# Designing a nanobody against an Acinetobacter GAD-like domain-containing protein

The surface this nanobody covers combines a positively charged stretch of helix, strands bearing acidic and aromatic side chains, and loops with leucines and aspartates. It belongs to a GAD-like domain-containing protein from Acinetobacter. All structures and binding outcomes here are computed, and none is measured in an assay.

Target sequence: MRKECIEIVIEEFGEPTHVHPTTEAILDKYTNILPSIIIDIWRHEGFCQFQNGLYYIVNPDEWQDVVDVWMENTPFEQLGKFYALARNAFGCIYIYNPDTGTKLTIDTILRTISGSIKGYFTEKEREITISGLFAMISKKRVEFEIDDKPIFKKAVKKLGPLGWYEMYAFEPAFALIGDAALTMDNLVKVDARVHMLLLRDLIDQPKIWSFNIEEDLKRIGTSLAEIAEKHRP

Starting nanobody: DVQLVESGGGVVQPGGSLRLSCVASGYIDDIKTMGWYRQAPGKEREKVAHINFKGLISYADSAKGRFTISRDESKNTVYLQMNSLRPEDTAAYYCRASFFYDDDDYWGQGTLVTVSS

Predicted complex (target, then binder):
């Protein structure tokens, strides 16, 4: 049956505008890697596009190279592997680390990484964390704003709806010219995976928001040394 | 809930500088914007500057070129650096936060800035 967090997504975004069914191979691969709520969501819903590209529930396999490249040489590398679970129209990827319960957002357009370490708790608390990743994302949160106004509807009108692997972006990139990039005149429709890799190449390191990894790990009763030992081959 | 605590107000001569700080605490995961409004005696409260959850900044025309808003990347603290202060900048300055989950704004208690000879 449909999970409550997905009912909330449907209430916010409507029914999916496009669905890619999952396969048993994908489910089998992730059964012992990700919490069972994610596997159940994929089994029932597949991978989804909402609102002609405003929000997606994604297959981590299709985005892992992008995630890995964006996480490289950041403090987050030490937390273990992150998996993409969702993305938006504007180059944000919503990622999850099952070892620490960490939820992060990579914003490839603004070249930032933000989020929090929530810690490990009971299986129910892991379900709450994942449910929050999907259901706490509102239209306001996944939008891109210029002068405090959302632009998704304008983007669709100007450039057409997004395909499965497309995103809206700005050319020249924000990383090159800053705020001057952020106008409707610069808005383009691009292949998301190719473009997100290109955006990573434009910077030395993503900007990290609102995060103190060692302090957060201490709060939940662990450390970088303990995490490194857990993942030692 | 969310608590917003301002600091850094005071008395300064024209042409001087002040740096205001606002620390957000409590349940802060859903903050969409943080920033500053001000209210001078006999006037309506007006926007000065905002920074949103993505780090994008918006200034009122009266603040552009003189004021700089910034945010501590490791904390939910926003700053307002006010340079080249003028007597008309005299006001109570309020930290404001808005949230994704509702349209109501949350306000700090305010900090007084006085620009006078």
């Amino acid at each position: 049956m449909r999970k409550e967090c997905i009912e909330i997504v449907i209430e916010e975004f409507g029914e999916p505008t496009h669905v890619h069914p999952t396969t048993e191979a994908i489910l089998d691969k992730y059964t012992n890697i990700l919490p069972s709520i994610i596997i159940d969501i994929w089994r029932h819903e597949g991978f989804c596009q909402f609102q002609n590209g405003l929000y997606y529930i994604v297959n981590p396999d299709e985005w892992q190279d992008v995630v890995d490249v964006w996480m490289e040489n950041t403090p987050f590398e030490q937390l273990g592997k992150f998996y993409a679970l969702a993305r938006n129209a504007f180059g944000c990827i919503y990622i999850y680390n099952p070892d620490t319960g960490t939820k992060l957002t990579i914003d490839t357009i603004l070249r930032t990484i933000s989020g929090s370490i929530k810690g490990y708790f009971t299986e129910k608390e892991r379900e709450i964390t994942i449910s929050g990743l999907f259901a706490m994302i509102s239209k306001k949160r996944v939008e891109f704003e210029i002068d405090d106004k959302p632009i998704f509807k304008k983007a669709v009108k100007k450039l057409g709806p997004l395909g499965w692997y497309e995103m809206y972006a700005f050319e020249p990139a924000f990383a090159l010219i800053g705020d001057a990039a952020l106008t409707m005149d610069n808005l383009v429709k691009v292949d998301a995976r190719v473009h997100m890799l290109l955006l990573r190449d434009l910077i030395d390191q993503p900007k990290i928001w609102s995060f103190n990894i060692e302090e957060d790990l201490k709060r939940i009763g662990t450390s970088l040394a303990e995490i490194a030992e857990k993942h030692r081959p | 809930d969310v608590q917003l605590v301002e600091s850094g107000g005071g008395v300064v001569q024209p042409g001087g500088s002040l740096r205001l700080s606002c620390v957000a605490s409590g349940y802060i995961d859903d903050i969409k914007t943080m920033g500053w409004y001000r209210q001078a005696p006999g006037k309506e409260r007006e926007k000065v500057a905002h920074i949103n959850f993505k780090g994008l900044i918006s200034y009122a025309d009266s603040a552009k070129g003189r004021f700089t808003i910034s945010r501590d990347e490791s904390k939910n603290t926003v700053y307002l650096q006010m340079n080249s202060l003028r007597p008309e900048d005299t006001a109570a300055y309020y930290c404001r936060a808005s949230f994704f989950y509702d349209d109501d704004d949350y306000w700090g208690q305010g900090t007084l800035v006085t620009v006078s000879s």

Residues are numbered sequentially along each chain, with no antibody numbering scheme. In the starting model, the binder's Asp30, Phe53, Phe100 and Asp103 gather around the target's helical Lys140 and Arg141. Binder Leu56 rests against target Leu110, Phe144 and Leu182, while binder Lys32, Lys47 and Lys54 pair with target Glu145, Asp148 and Asp107, respectively.

Every mutation is in the binder. Each variant is built from and compared with the reference, the best design up to that point.

## Phe99 to Tyr

Should Phe99 to Tyr be avoided?

Prediction: No, it boosts binding.

In CDR3, Phe99 has no steady contact with the target, and tyrosine, which adds a hydroxyl, only grazes target Lys140. Elsewhere, binder Arg96 gains a salt bridge to target Asp148 and binder Asp102 a backbone hydrogen bond to Lys140, while binder Glu73 leaves target Trp209. The benefit may be indirect, through the shape of the loop. Tyr99 is carried forward.

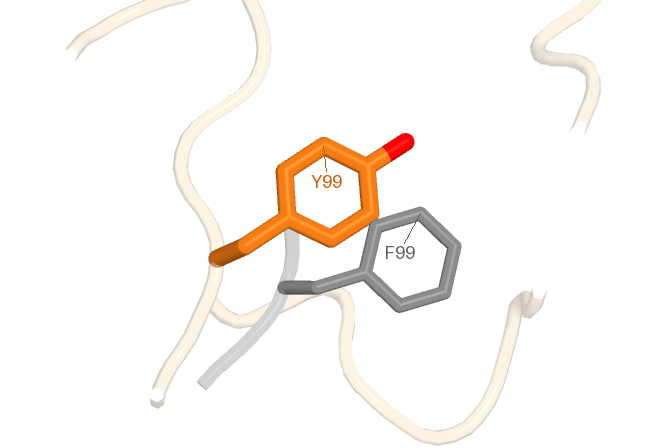
Phe99 to Tyr, with the old side chain gray and the new one orange; target residues, blue in these close-ups, are too distant to be drawn here. Dashes in these pictures mark polar contacts in a single prediction; a bond that most other predictions lack is treated as absent in the text.

## Asp30 to Glu and Lys32 to His

Where does the variant with Asp30 to Glu and Lys32 to His stand relative to the reference?

Prediction: Ahead of the reference.

Both positions lie in CDR1. In the reference, Asp30 only brushes target Arg141, whereas the longer glutamate forms a salt bridge with it. His32 replaces the lysine's salt bridge to target Glu145 with a hydrogen bond. Glutamate's extra reach is a plausible advantage, but neither mutation is tested alone. Both are kept.

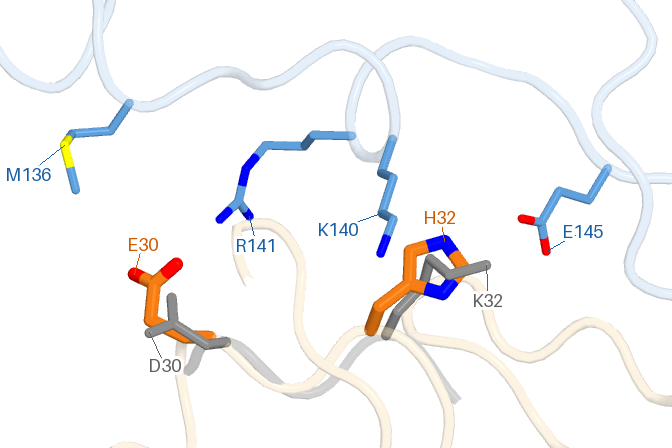
Asp30 to Glu and Lys32 to His, with target Met136, Lys140, Arg141 and Glu145.

## Leu56 to Tyr

Should I expect Leu56 to Tyr to boost binding?

Prediction: No, expect a steep decline.

Leu56, in CDR2, lies against target Leu110 and Phe144. Tyrosine keeps Leu110 but trades Phe144 for Phe174 and Leu182, and hydrogen bonds to target Asp179. Meanwhile, the salt bridges from binder Glu30 to target Arg141 and binder Lys47 to target Asp148 disappear. The larger ring seems to find its new partners at the cost of displacing the binder. Leu56 stays.

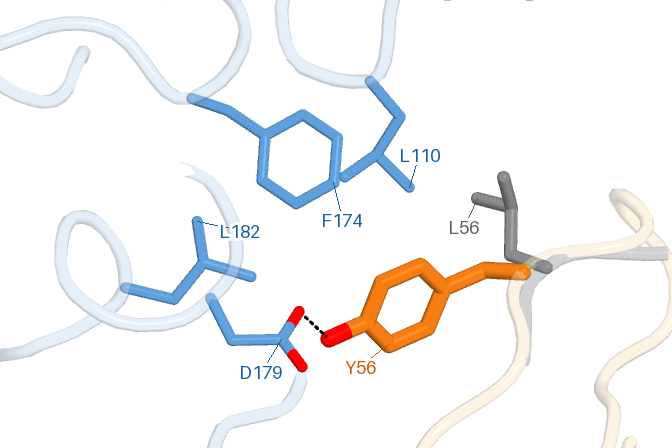
Leu56 to Tyr, with the old binder laid onto the new pose, beside target Leu110, Phe174, Asp179 and Leu182.

## His32 to Phe and Ser58 to Pro

Does the variant with His32 to Phe and Ser58 to Pro bind more tightly than the reference?

Prediction: No; binding is much weaker.

The model cannot place this variant with confidence. In the reference, His32 hydrogen bonds to target Glu145, and Ser58 in CDR2 sits at the fringe of target Asp147 and Asp148. Phenylalanine cannot make that hydrogen bond, and proline removes a hydroxyl and constrains the backbone. Either could be responsible, and neither is kept.

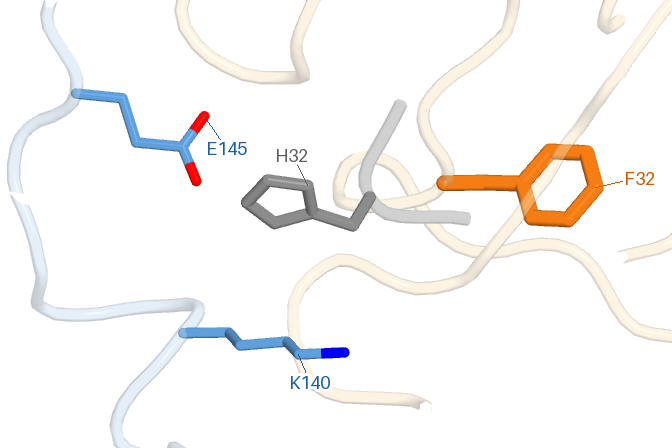
His32 to Phe, with the variant laid onto the earlier design's pose, beside target Lys140 and Glu145.

## Ile57 to Lys

Weaker or stronger: the binder with Ile57 to Lys?

Prediction: Stronger.

Neither side chain at this CDR2 position touches the target steadily, but its neighbors gain contacts. Binder Asn52 hydrogen bonds to target Glu145, and binder Ser58 settles against target Asp147 and hydrogen bonds to Asp148. A positive charge may suit this acidic region, or the mutation may help the loop seat itself. Lys57 joins the reference.

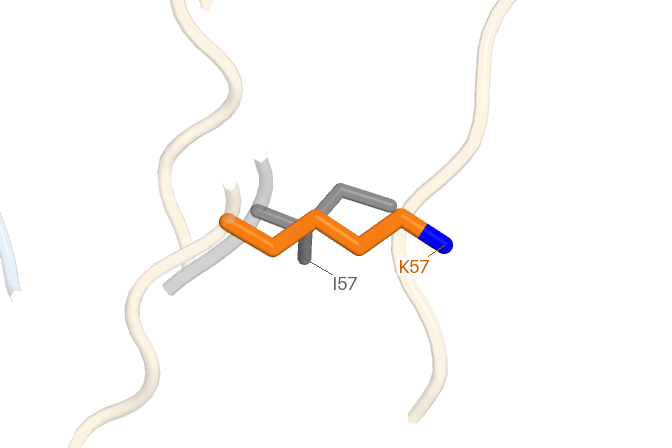
Ile57 to Lys, with no target residue close enough to be drawn.

## Asn52 to Ser and Tyr99 to Phe

Does combining Asn52 to Ser with Tyr99 to Phe hurt binding?

Prediction: Yes, it hurts binding.

Serine, probably too short, loses Asn52's hydrogen bond to target Glu145, and binder Ser58 loosens its hold on target Asp147 and Asp148. Where Tyr99 only skims target Lys140, Phe99 makes a backbone hydrogen bond to it, yet this reverses an earlier favorable mutation. Both changes may contribute, and the reference stands.

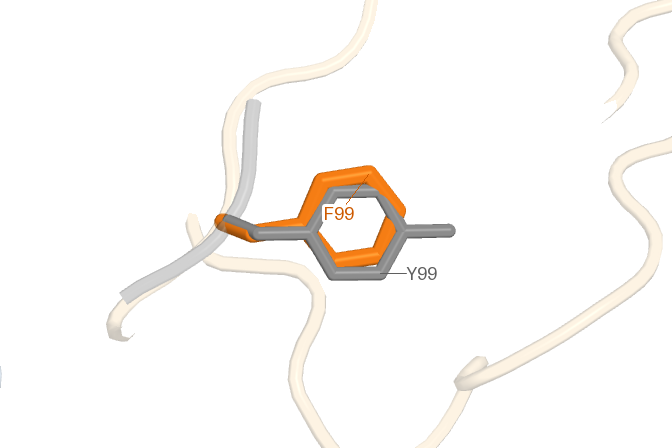
Tyr99 to Phe, with no target residue near enough to appear.

## Phe53 to Tyr and Tyr101 to Gly

Should the pairing of Phe53 to Tyr and Tyr101 to Gly be avoided?

Prediction: Yes, binding drops sharply.

Phe53, in CDR2, lies against target Arg141, an arrangement that suits an aromatic ring and arginine's flat, charged end. Tyrosine instead hydrogen bonds to that residue's backbone. Gly101 gives up a glancing contact with Arg141 and may make CDR3 floppier. Binder Asn52 also loses target Glu145. The two mutations' effects cannot be separated, and both are dropped.

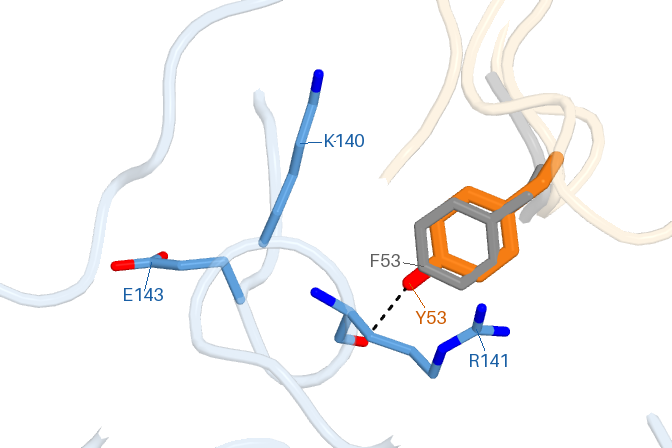
Phe53 to Tyr, with target Lys140, Arg141 and Glu143.

## Phe53 to Gln

Where does the Phe53 to Gln variant stand relative to the reference?

Prediction: Behind the reference.

Glutamine abandons target Arg141 and makes only marginal contact with target Trp209. Binder Asn52 and Ser58 lose their hydrogen bonds to target Glu145 and Asp148, and a salt bridge from binder Asp103 to target Lys140 does not make up the difference. This single mutation suggests that the ring helps hold CDR2 in place. Phe53 stays.

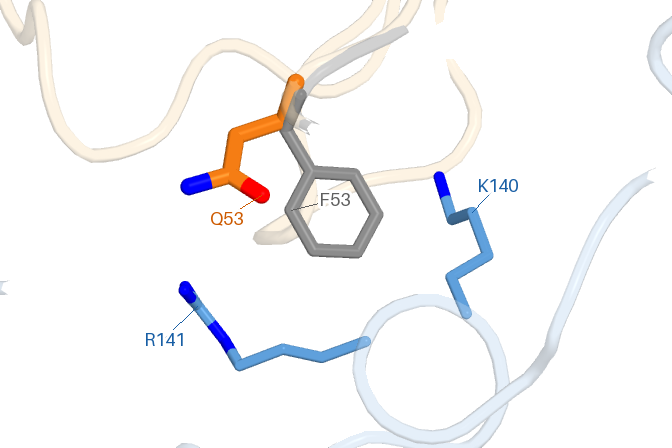
Phe53 to Gln, with target Lys140 and Arg141.

## Asp29 to Trp and Gly55 to Gln

Should I expect Asp29 to Trp with Gly55 to Gln to boost binding?

Prediction: No, expect little change.

Asp29, in CDR1, hardly reaches target Ser116 and Arg141, while tryptophan rests on the hydrophobic target Met136. Position 55 in CDR2 has no steady contact before or after. Binder Tyr101 also picks up target Met136 and Ser138, but these added contacts bring no clear predicted gain. The reference is unchanged.

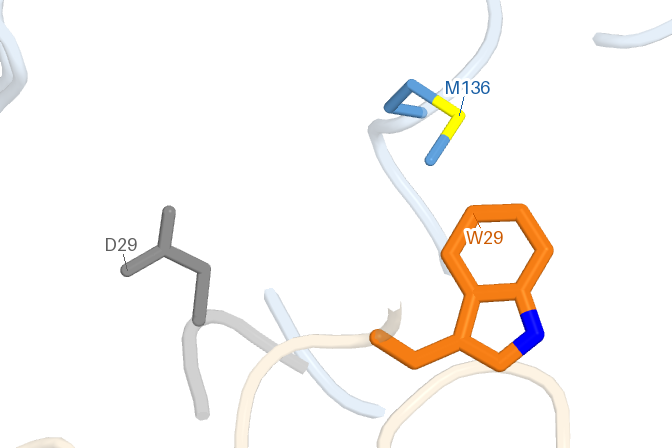
Asp29 to Trp, with the old binder laid onto the new pose, beside target Met136.

## Phe53 to Ile and Phe100 to Ile

Does the variant with Phe53 to Ile and Phe100 to Ile bind more tightly than the reference?

Prediction: No; binding is far weaker.

No reliable pose emerges. In the reference, both rings contact target Arg141, and Phe100 in CDR3 also covers target Lys140. Isoleucine is hydrophobic too, but lacks the flat face that favors cation–π interactions with these basic side chains. That is a likely cause, though each position's share is unknown. Both phenylalanines stay.

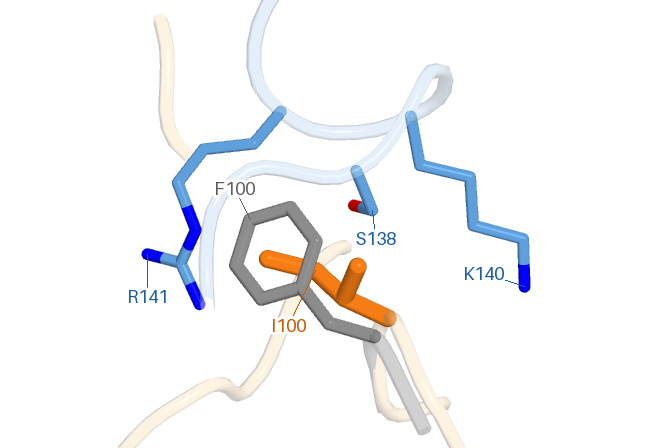
Phe100 to Ile, with the variant laid onto the earlier design's pose, beside target Ser138, Lys140 and Arg141.

## Ile28 to Asp

Weaker or stronger: the binder with Ile28 to Asp?

Prediction: Neither.

This CDR1 position makes no lasting target contact with either residue, which may be why it tolerates a new charge. Binder Lys47 gains a salt bridge to target Asp147 and binder Tyr101 hydrogen bonds to the target helix, while binder Ser58 loses packing against target Asp148. Ile28 is retained.

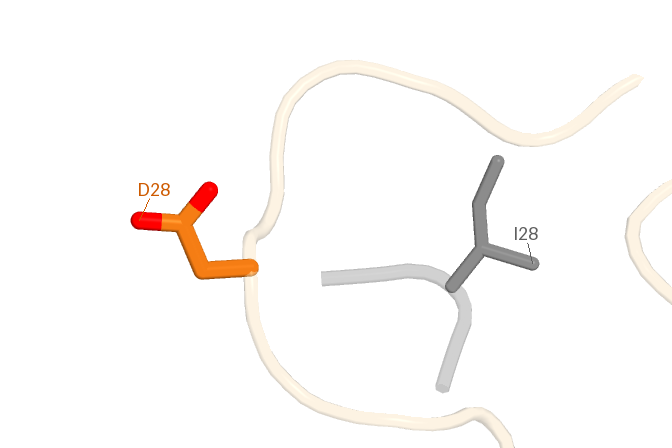
Ile28 to Asp, with the old binder laid onto the new pose and no target residue close enough to be drawn.

## Leu56 to Pro

Does Leu56 to Pro hurt binding?

Prediction: Yes, it hurts binding.

Proline keeps target Leu110 and touches Leu182, but loses Phe144. Binder Ser58 gives up contacts with target Asp147 and Asp148, and binder His32 no longer rests on target Lys140, as it does in the current reference. The short, rigid residue probably fills the patch less well and alters the loop. Leu56 stays.

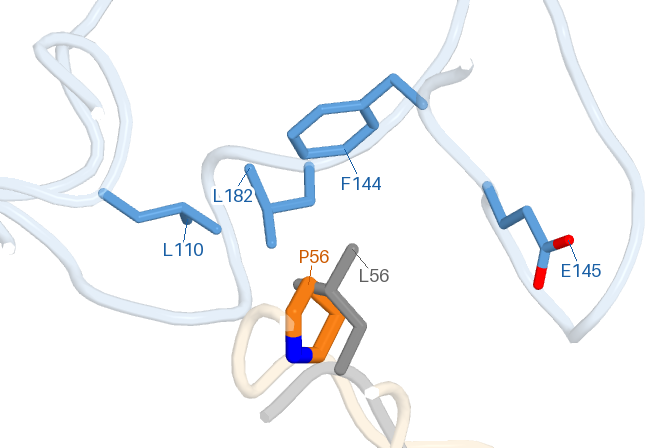
Leu56 to Pro, with target Leu110, Phe144, Glu145 and Leu182.

## Leu56 to Trp

Should Leu56 to Trp be avoided?

Prediction: Yes, binding falls steeply.

The model finds no convincing placement, so new contacts cannot be assigned. Together with the tyrosine result, this suggests that the space leucine occupies beside target Leu110 and Phe144 does not suit a bulky ring. The mutation is discarded.

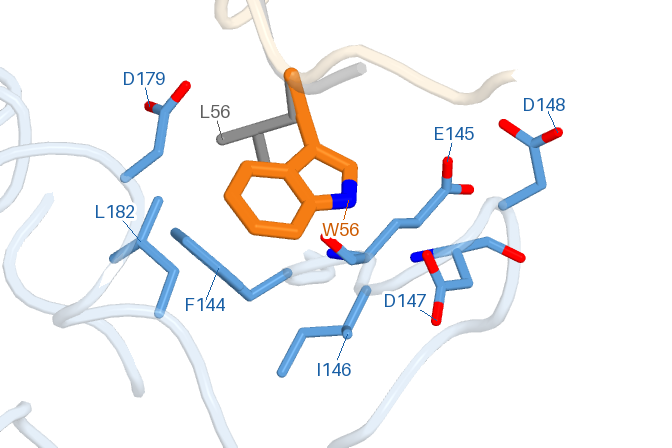
Leu56 to Trp, with target Phe144, Glu145, Ile146, Asp147, Asp148, Asp179 and Leu182.

## His32 to Asp and Leu56 to Ile

Where does the variant with His32 to Asp and Leu56 to Ile stand relative to the reference?

Prediction: Far behind the reference.

Asp32 keeps histidine's packing against target Lys140 and adds a salt bridge. Ile56 retains target Leu110 and Phe144 and adds Leu182. However, binder His50, Asn52 and Ser58 lose contacts with target Asp148, Glu145 and Asp147, respectively. Aspartate may be repelled by the nearby Glu145, or isoleucine's branching may shift CDR2; this pair cannot tell us which. Neither is kept.

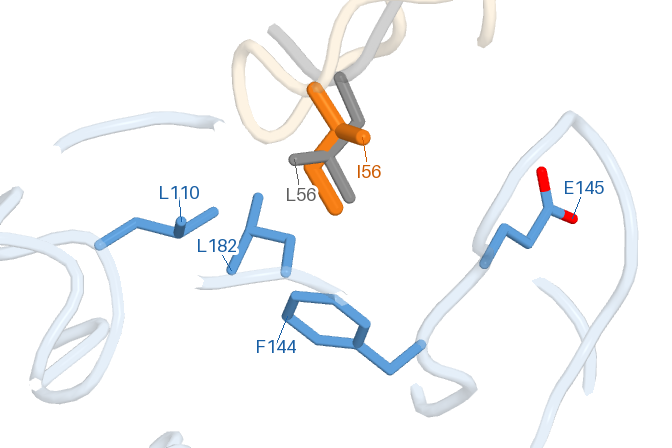
Leu56 to Ile, with target Leu110, Phe144, Glu145 and Leu182.

## Phe53 to Leu

Should I expect Phe53 to Leu to boost binding?

Prediction: No, expect a large decline.

Replacing this ring alone is enough to leave the pose uncertain. Leucine preserves hydrophobic character but offers target Arg141 no aromatic face. Since polar glutamine also falls short, the ring itself appears to matter. Phe53 remains.

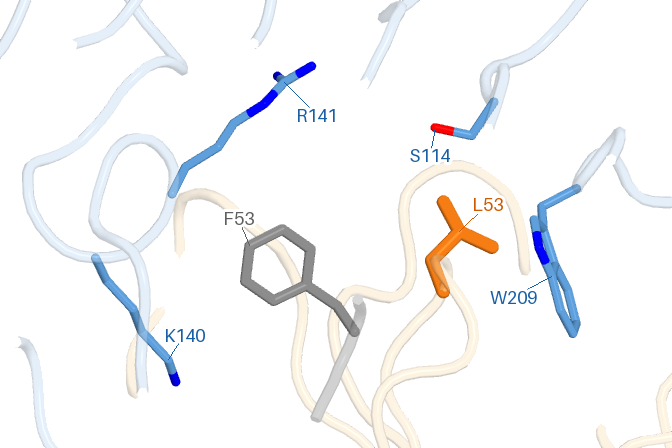
Phe53 to Leu, with target Ser114, Lys140, Arg141 and Trp209.

## Asn52 to Trp and Phe100 to Pro

Does the variant with Asn52 to Trp and Phe100 to Pro bind more tightly than the reference?

Prediction: No; binding is much weaker.

The model settles on no trustworthy arrangement. Tryptophan puts bulk where Asn52 hydrogen bonds to target Glu145, while proline removes the ring covering target Lys140 and Arg141 and restricts CDR3. Either change could disrupt the interface, and neither is carried forward.

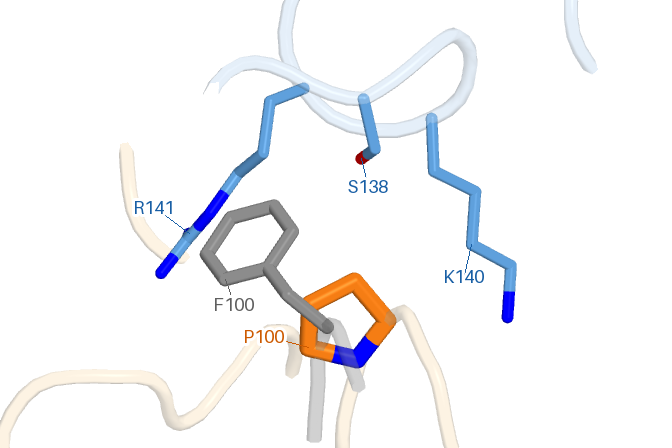
Phe100 to Pro, with target Ser138, Lys140 and Arg141.

## The resulting design

The best design overall carries Asp30 to Glu, Lys32 to His, Ile57 to Lys and Phe99 to Tyr. It is predicted to bind far better than the starting nanobody, with moderate confidence in the modelled interface.

Final nanobody: DVQLVESGGGVVQPGGSLRLSCVASGYIDEIHTMGWYRQAPGKEREKVAHINFKGLKSYADSAKGRFTISRDESKNTVYLQMNSLRPEDTAAYYCRASYFYDDDDYWGQGTLVTVSS

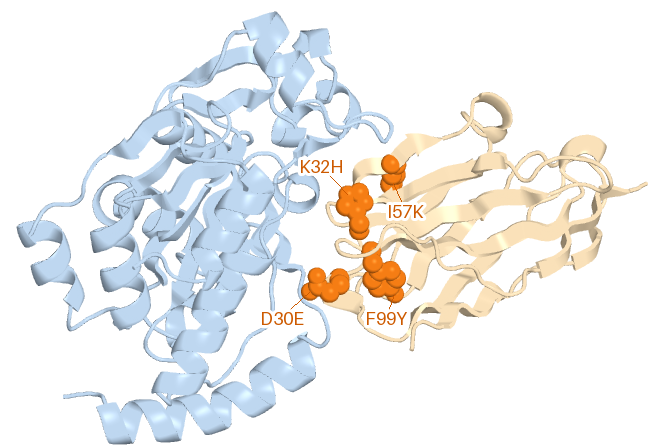
The whole final complex, with the target pale blue, the binder pale orange and side chains that differ from the start as orange spheres.

## What this target wants from a binder

At the target's Lys140 and Arg141, the predictions favor aromatic rings with an acidic partner nearby: binder Phe53, Phe100 and Glu30, with His32 against Lys140. The evidence is clearest for Phe53, as the others change only in pairs.

At target Leu110 and Phe144, they favor a medium-sized aliphatic side chain, binder Leu56. Tyrosine, tryptophan and proline each weaken predicted binding there.

Along target Glu145, Asp147 and Asp148, they favor hydrogen bond donors and positive charge, supplied by binder Asn52, Ser58, His50 and Lys47. Binder Lys57 and Tyr99 appear to help indirectly. Binder Lys54 on target Asp107 and Leu110, and binder Arg71 on target Trp209, complete the modelled interface but are never varied.

The predictions argue against removing the ring at binder position 53, putting a ring at 56, or accepting a new contact that costs the hydrogen bonds between CDR2 and the target's acidic stretch.